# Mutating a nanobody against a Flavobacteriales ACT domain-containing protein

The starting design was a 121-residue nanobody (VHH), modelled with its CDRs and part of its framework against the strands and adjoining loops of an ACT domain-containing protein from Flavobacteriales. All structures and reported effects on binding come from computation, not experiment.

Target sequence: MKMKWLISVSQGSIHKVTESLEKKGVKVLDVLEMINVIIVEPDNSLVSEIKAIEGVENVEEERNINI

Starting nanobody: QVQLQESGGGLVQPGGSLRLSCAASGRLSDDYYSSWFRQAPGKEREFVAVASSKSGATFYADSVQGRFTVSRDDAKNTVYLQMNSLKPEDTAVYYCAILELLSSGGQYVYWGQGTQVTVSS

Predicted complex (target, then binder):
């Protein structure tokens, strides 16, 4: 079972952010346009670059916090 | 086609717990995301949690990690947000949203009307 990342984006930026992610080689799994969320495969080498994209508000990891 | 009814909000003291419910009035497909957002007065709506129905993947905003848990009861067609260790900064209107993915690549989103959560000493 592969971990995934959730990227929250500002209103109206989802298409530009998606394009930027793809240009950086990030594998986009789902674009949830209606709730301003993008699901991607993790790439630890790109975390800083992803967070720096204009329109990205947060990057959240899928987590198994408790049992 | 699907309508969402939220419940479970209210007034609670810091450190308290609440469980929000989001009951869907129609049949949900196999492939949807269930999500929770919140909006405090004077702020933009912010992400709280999302879960994939198909994969079971769950995501939480850092501000609620370890305190909030999403779950669902398929027999009741209901999604839950269990909120523990509540803080005053959790005060907001909480919205349930269900996003269905279409085979064509399109999406439908259904929003609840919101339920008020107030955390105050």

Numbering is sequential along each chain, not an antibody scheme. In CDR1, Y33 hydrogen-bonded to target D30. CDR2 covered target L6, with F59 also touching K4, W5, I39, E61 and E62. In CDR3, L99, Q107 and V109 met the target's V31–I35 stretch. Framework F37 and W111 lay against target I35, and framework D62 formed a salt bridge with target R63.

Each design was compared with the reference, the best one so far, initially the starting nanobody.

## L99R

L99R in CDR3 gave a poorer predicted binder than the start. The leucine had rested against target L32 and I35, while the arginine design could not be placed reliably. A charged group probably suited these two hydrocarbon side chains badly, so leucine stayed.

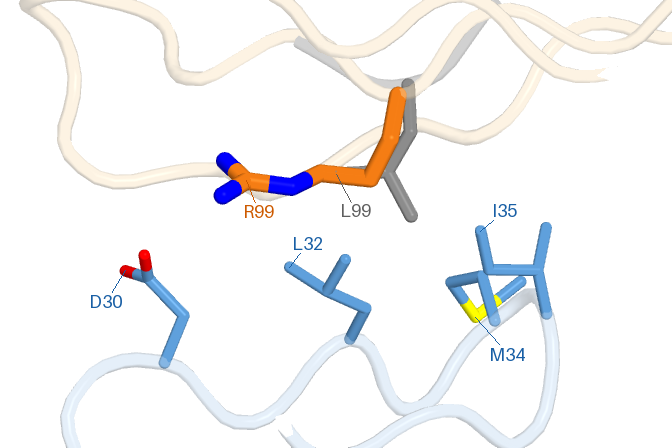
L99R overlaid on the earlier pose near target D30, L32, M34 and I35, with the old side chain gray, the new one orange and target residues blue. Throughout, dashed lines are the polar contacts of just the one model drawn; some don't hold up in repeat predictions, and the text doesn't count them.

## Q107F

Q107F, also in CDR3, ranked lower. The glutamine had hydrogen-bonded to the backbone of target V31, E33 and M34 and touched L32. No trustworthy pose emerged for phenylalanine, but its ring cannot make those bonds, which may explain the drop.

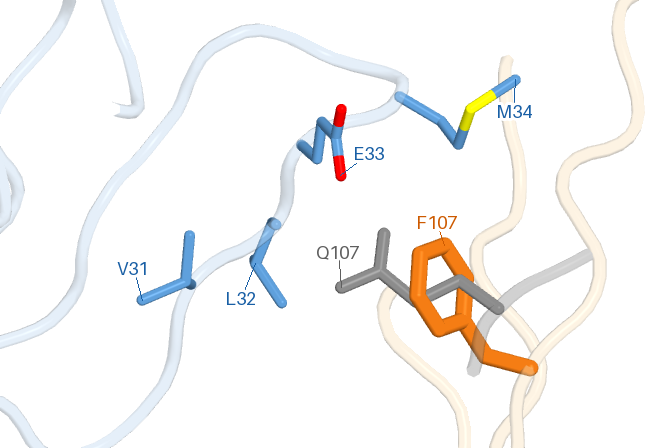
Q107F superimposed on the earlier pose, beside target V31, L32, E33 and M34.

## Q107R

With Q107R, the nanobody underperformed the start in silico. Its placement was again uncertain. Arginine can donate hydrogen bonds, but it is longer, charged and has no side-chain acceptor. The target backbone here seemed to prefer glutamine's neutral amide, which was retained.

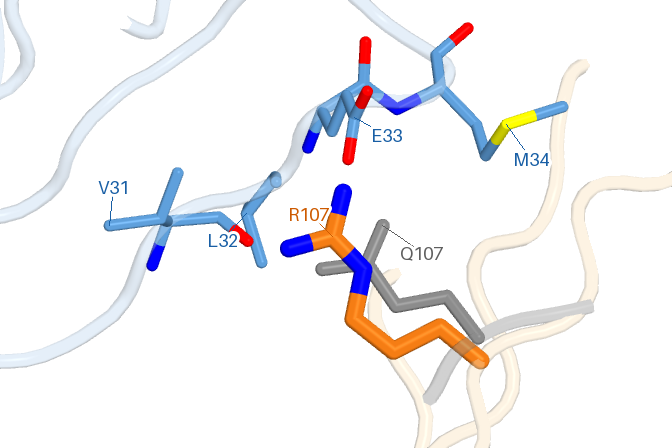
Q107R laid onto the earlier pose, with target V31, L32, E33 and M34.

## V50L

V50L in CDR2 scored above the start and became the reference. Both side chains touched target L6, and framework F47 gained a contact with target E60. Leucine's extra carbon may have filled the hydrophobic space beside L6 more snugly.

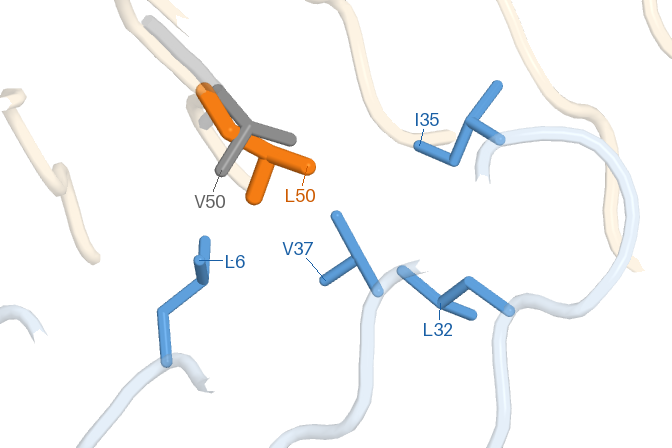
V50L among target L6, L32, I35 and V37.

## A57S/T58V

The CDR2 pair A57S/T58V ranked higher, and both mutations joined V50L in the reference. Alanine had only leaned on target E62. Serine kept that contact and added hydrogen bonds to target K4 and E62, as a hydroxyl can both accept and donate. Position 58 kept its backbone-to-backbone bond with target R63. The new bonds offer a plausible explanation, but this comparison could not divide the credit.

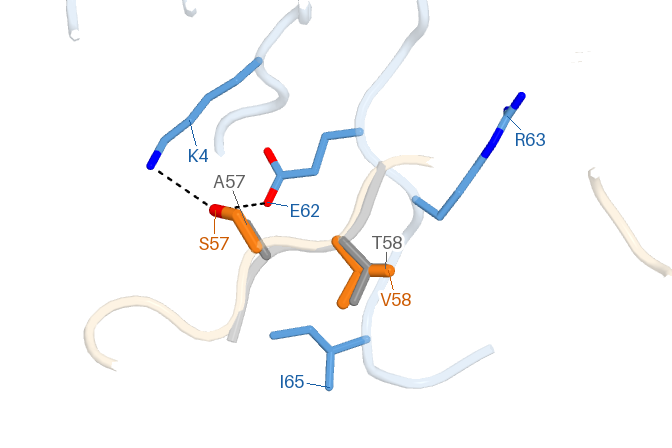
A57S/T58V next to target K4, E62, R63 and I65.

## V58N/F59M

V58N/F59M in CDR2 was a far poorer predicted binder. N58 lost the backbone bond to target R63 and only grazed that region. M59 still reached target K4, L6 and E62, but not W5, I39 or E61, which the phenyl ring had covered. Framework Y60 and Q65 also lost their hold on R63. Losing the broad ring, the backbone pairing or both could have been responsible, and neither mutation was kept.

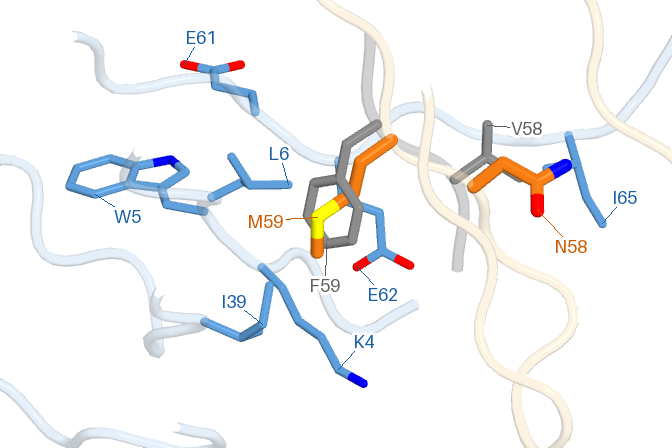
V58N/F59M with target K4, W5, L6, I39, E61, E62 and I65.

## L99I

L99I scored below the reference. By this stage the CDR3 leucine touched target L32, M34 and I35, whereas isoleucine reached only I35. The two are equally hydrophobic isomers, so shape probably mattered: isoleucine branches closer to the backbone and spreads its bulk differently.

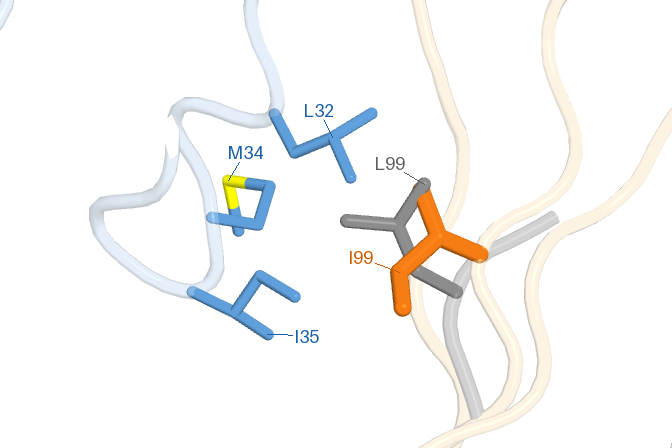
L99I facing target L32, M34 and I35.

## L99R/Q107E

Combining L99R/Q107E in CDR3 dropped the design far down the ranking. It had no dependable pose, so the new contacts were unknown. Charges replaced both the leucine on the target's L32/M34/I35 patch and the amide bonded to its backbone. L99R had already ranked lower alone, and the share due to Q107E could not be separated.

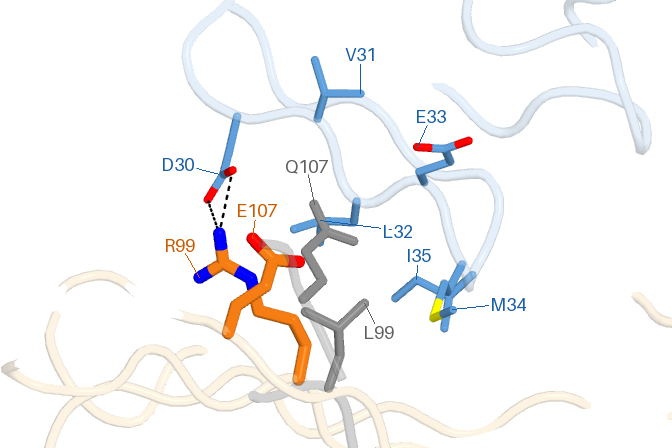
L99R/Q107E alongside target D30, V31, L32, E33, M34 and I35.

## S57N

S57N in CDR2 underperformed heavily in silico. Asparagine held the hydrogen bond to target E62 but lost the one to K4, and framework W111 came away from target I35. The larger amide may have been unable to bridge both partners as serine did.

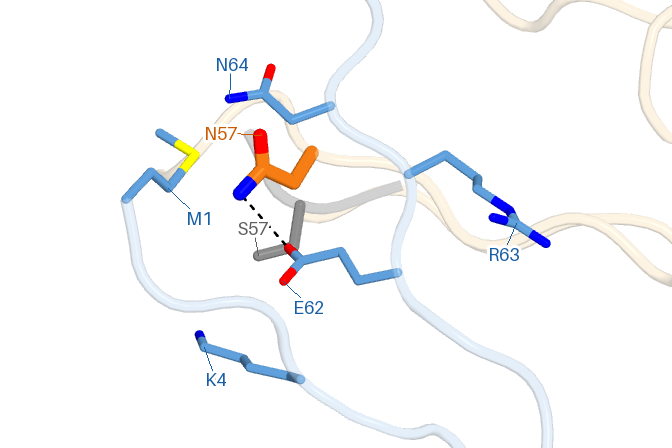
S57N near target M1, K4, E62, R63 and N64.

## Y33V

The CDR1 mutation Y33V scored far below the reference. Valine still touched target L32, but the hydrogen bond to D30 disappeared, as did the contact between binder W111 and target I35. Tyrosine likely suited this spot by offering a ring to the leucine and a hydroxyl to the aspartate.

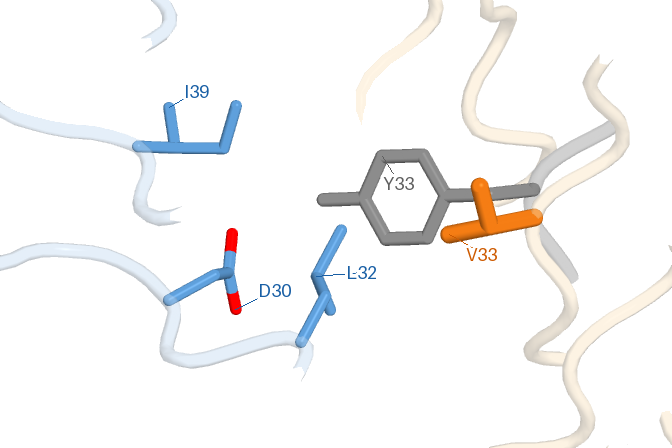
Y33V with target D30, L32 and I39.

## L99K

L99K made a much poorer predicted binder. Leucine's contacts with target L32, M34 and I35 gave way to a complex too uncertain to interpret. As with arginine, bringing a positive charge onto a nonpolar patch was the likely problem.

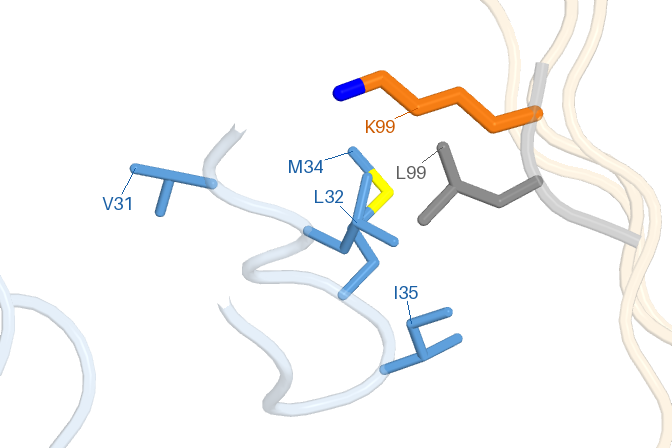
L99K beside target V31, L32, M34 and I35.

## L50V/V58T

L50V/V58T, which restored two original CDR2 residues while keeping S57, ranked lower. V50 still touched target L6, and T58 still paired with the R63 backbone, so the contacts did not explain the drop. It agreed with the earlier preference for leucine at 50 but left the value of V58 unresolved. L50 and V58 both remained in the reference.

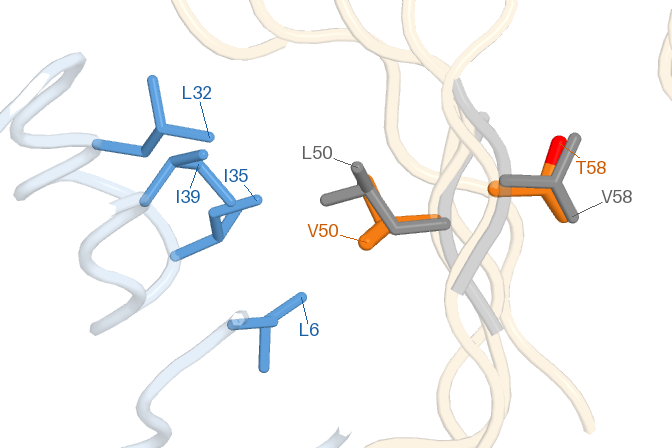
L50V/V58T in the region of target L6, L32, I35 and I39.

## S55H/L99M

S55H/L99M, spanning CDR2 and CDR3, ranked far below the reference. Histidine, like serine, only brushed target K4. Methionine kept all of leucine's partners, target L32, M34 and I35, although binder Q107 lost its contact with L32. That small difference hardly accounted for so large a drop, and neither mutation could be blamed individually.

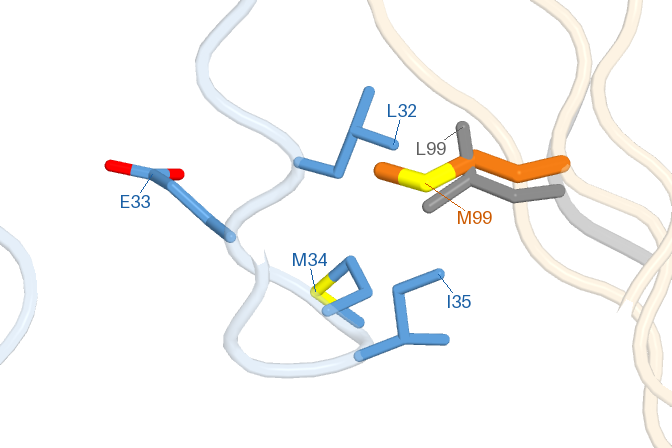
The L99M mutation with target L32, E33, M34 and I35.

## S57T

S57T underperformed the reference in silico. Threonine kept a hydroxyl and the bond to target E62, yet, like asparagine, it lost the bond to K4. Its extra methyl may have hindered the geometry needed to reach both, so CDR2 kept its serine.

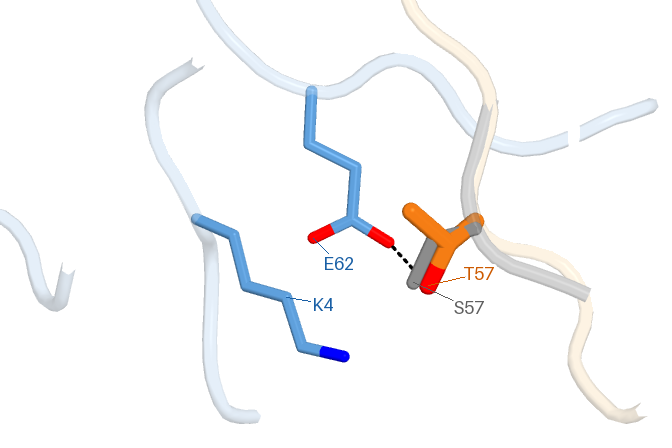
S57T with target K4 and E62.

## S35V

S35V in CDR1 was a poorer predicted binder. The serine had scarcely reached target I35, whereas valine packed against it. That apparently favorable contact did not explain the result, though a branched side chain may have crowded its neighbors. Serine was kept.

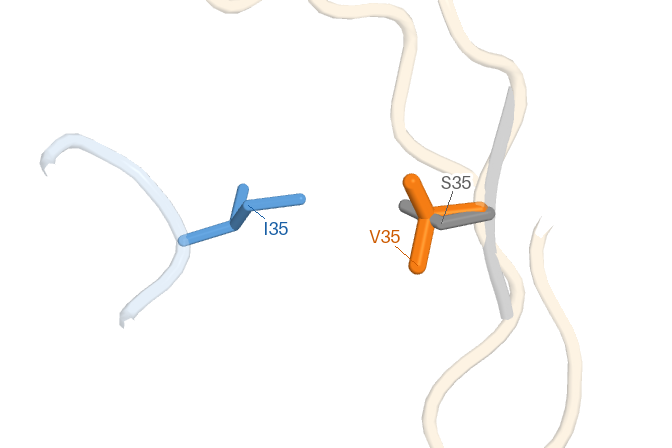
Binder S35V opposite target I35.

## V109G

V109G in CDR3 outperformed the reference in silico and was carried forward. Valine had rested on target M34, which glycine hardly touched. Framework W111 now reached M34, and S55 gained a hydrogen bond to target K4. Meanwhile, binder D62 lost its backbone bond to target E60, and Q107 lost its bond to the E33 backbone. Removing the side chain may have let the nanobody settle differently, with tryptophan taking over at M34.

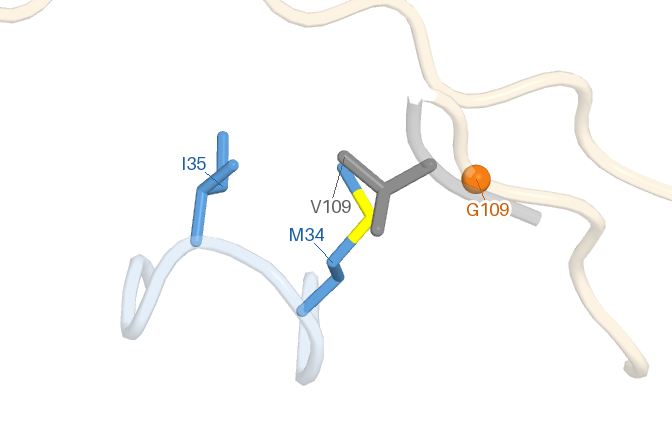
V109G next to target M34 and I35.

## The final design

The best design carried V50L/A57S/T58V/V109G and ranked far above the start, with moderate confidence in its predicted interface.

Final nanobody: QVQLQESGGGLVQPGGSLRLSCAASGRLSDDYYSSWFRQAPGKEREFVALASSKSGSVFYADSVQGRFTVSRDDAKNTVYLQMNSLKPEDTAVYYCAILELLSSGGQYGYWGQGTQVTVSS

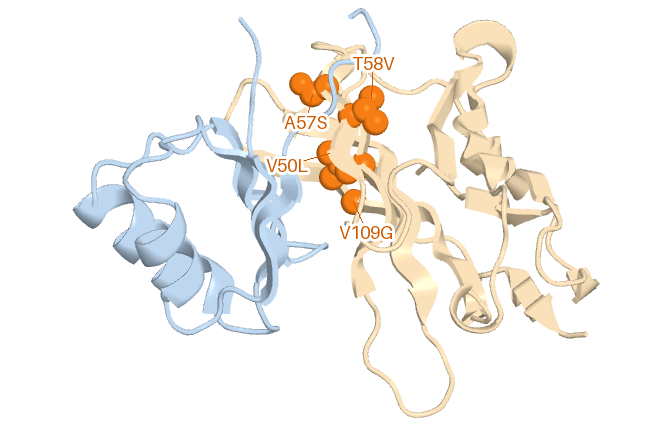
The whole final complex, with the target pale blue, the binder pale orange and side chains that differ from the start as orange spheres.

## What this target wants

The predictions favor nonpolar cover for two target patches. On L32/M34/I35, that means leucine at binder position 99, supported by F37 and W111, with glycine preferred to valine at 109. Around target L6, it means L50 and the aromatic F47 and F59.

The favored polar contacts are specific: Y33 to target D30, a small serine at 57 bridging target K4 and E62, and Q107 to the target backbone, although only its V31 bond remained in the final model. S55 also bonds to target K4, while the backbone of position 58 and the side chain of D62 hold target R63.

The predictions argue against a positive charge or isoleucine at 99, phenylalanine or arginine at 107, asparagine or threonine at 57, valine at 33 or 35, and the V58N/F59M and S55H/L99M pairs.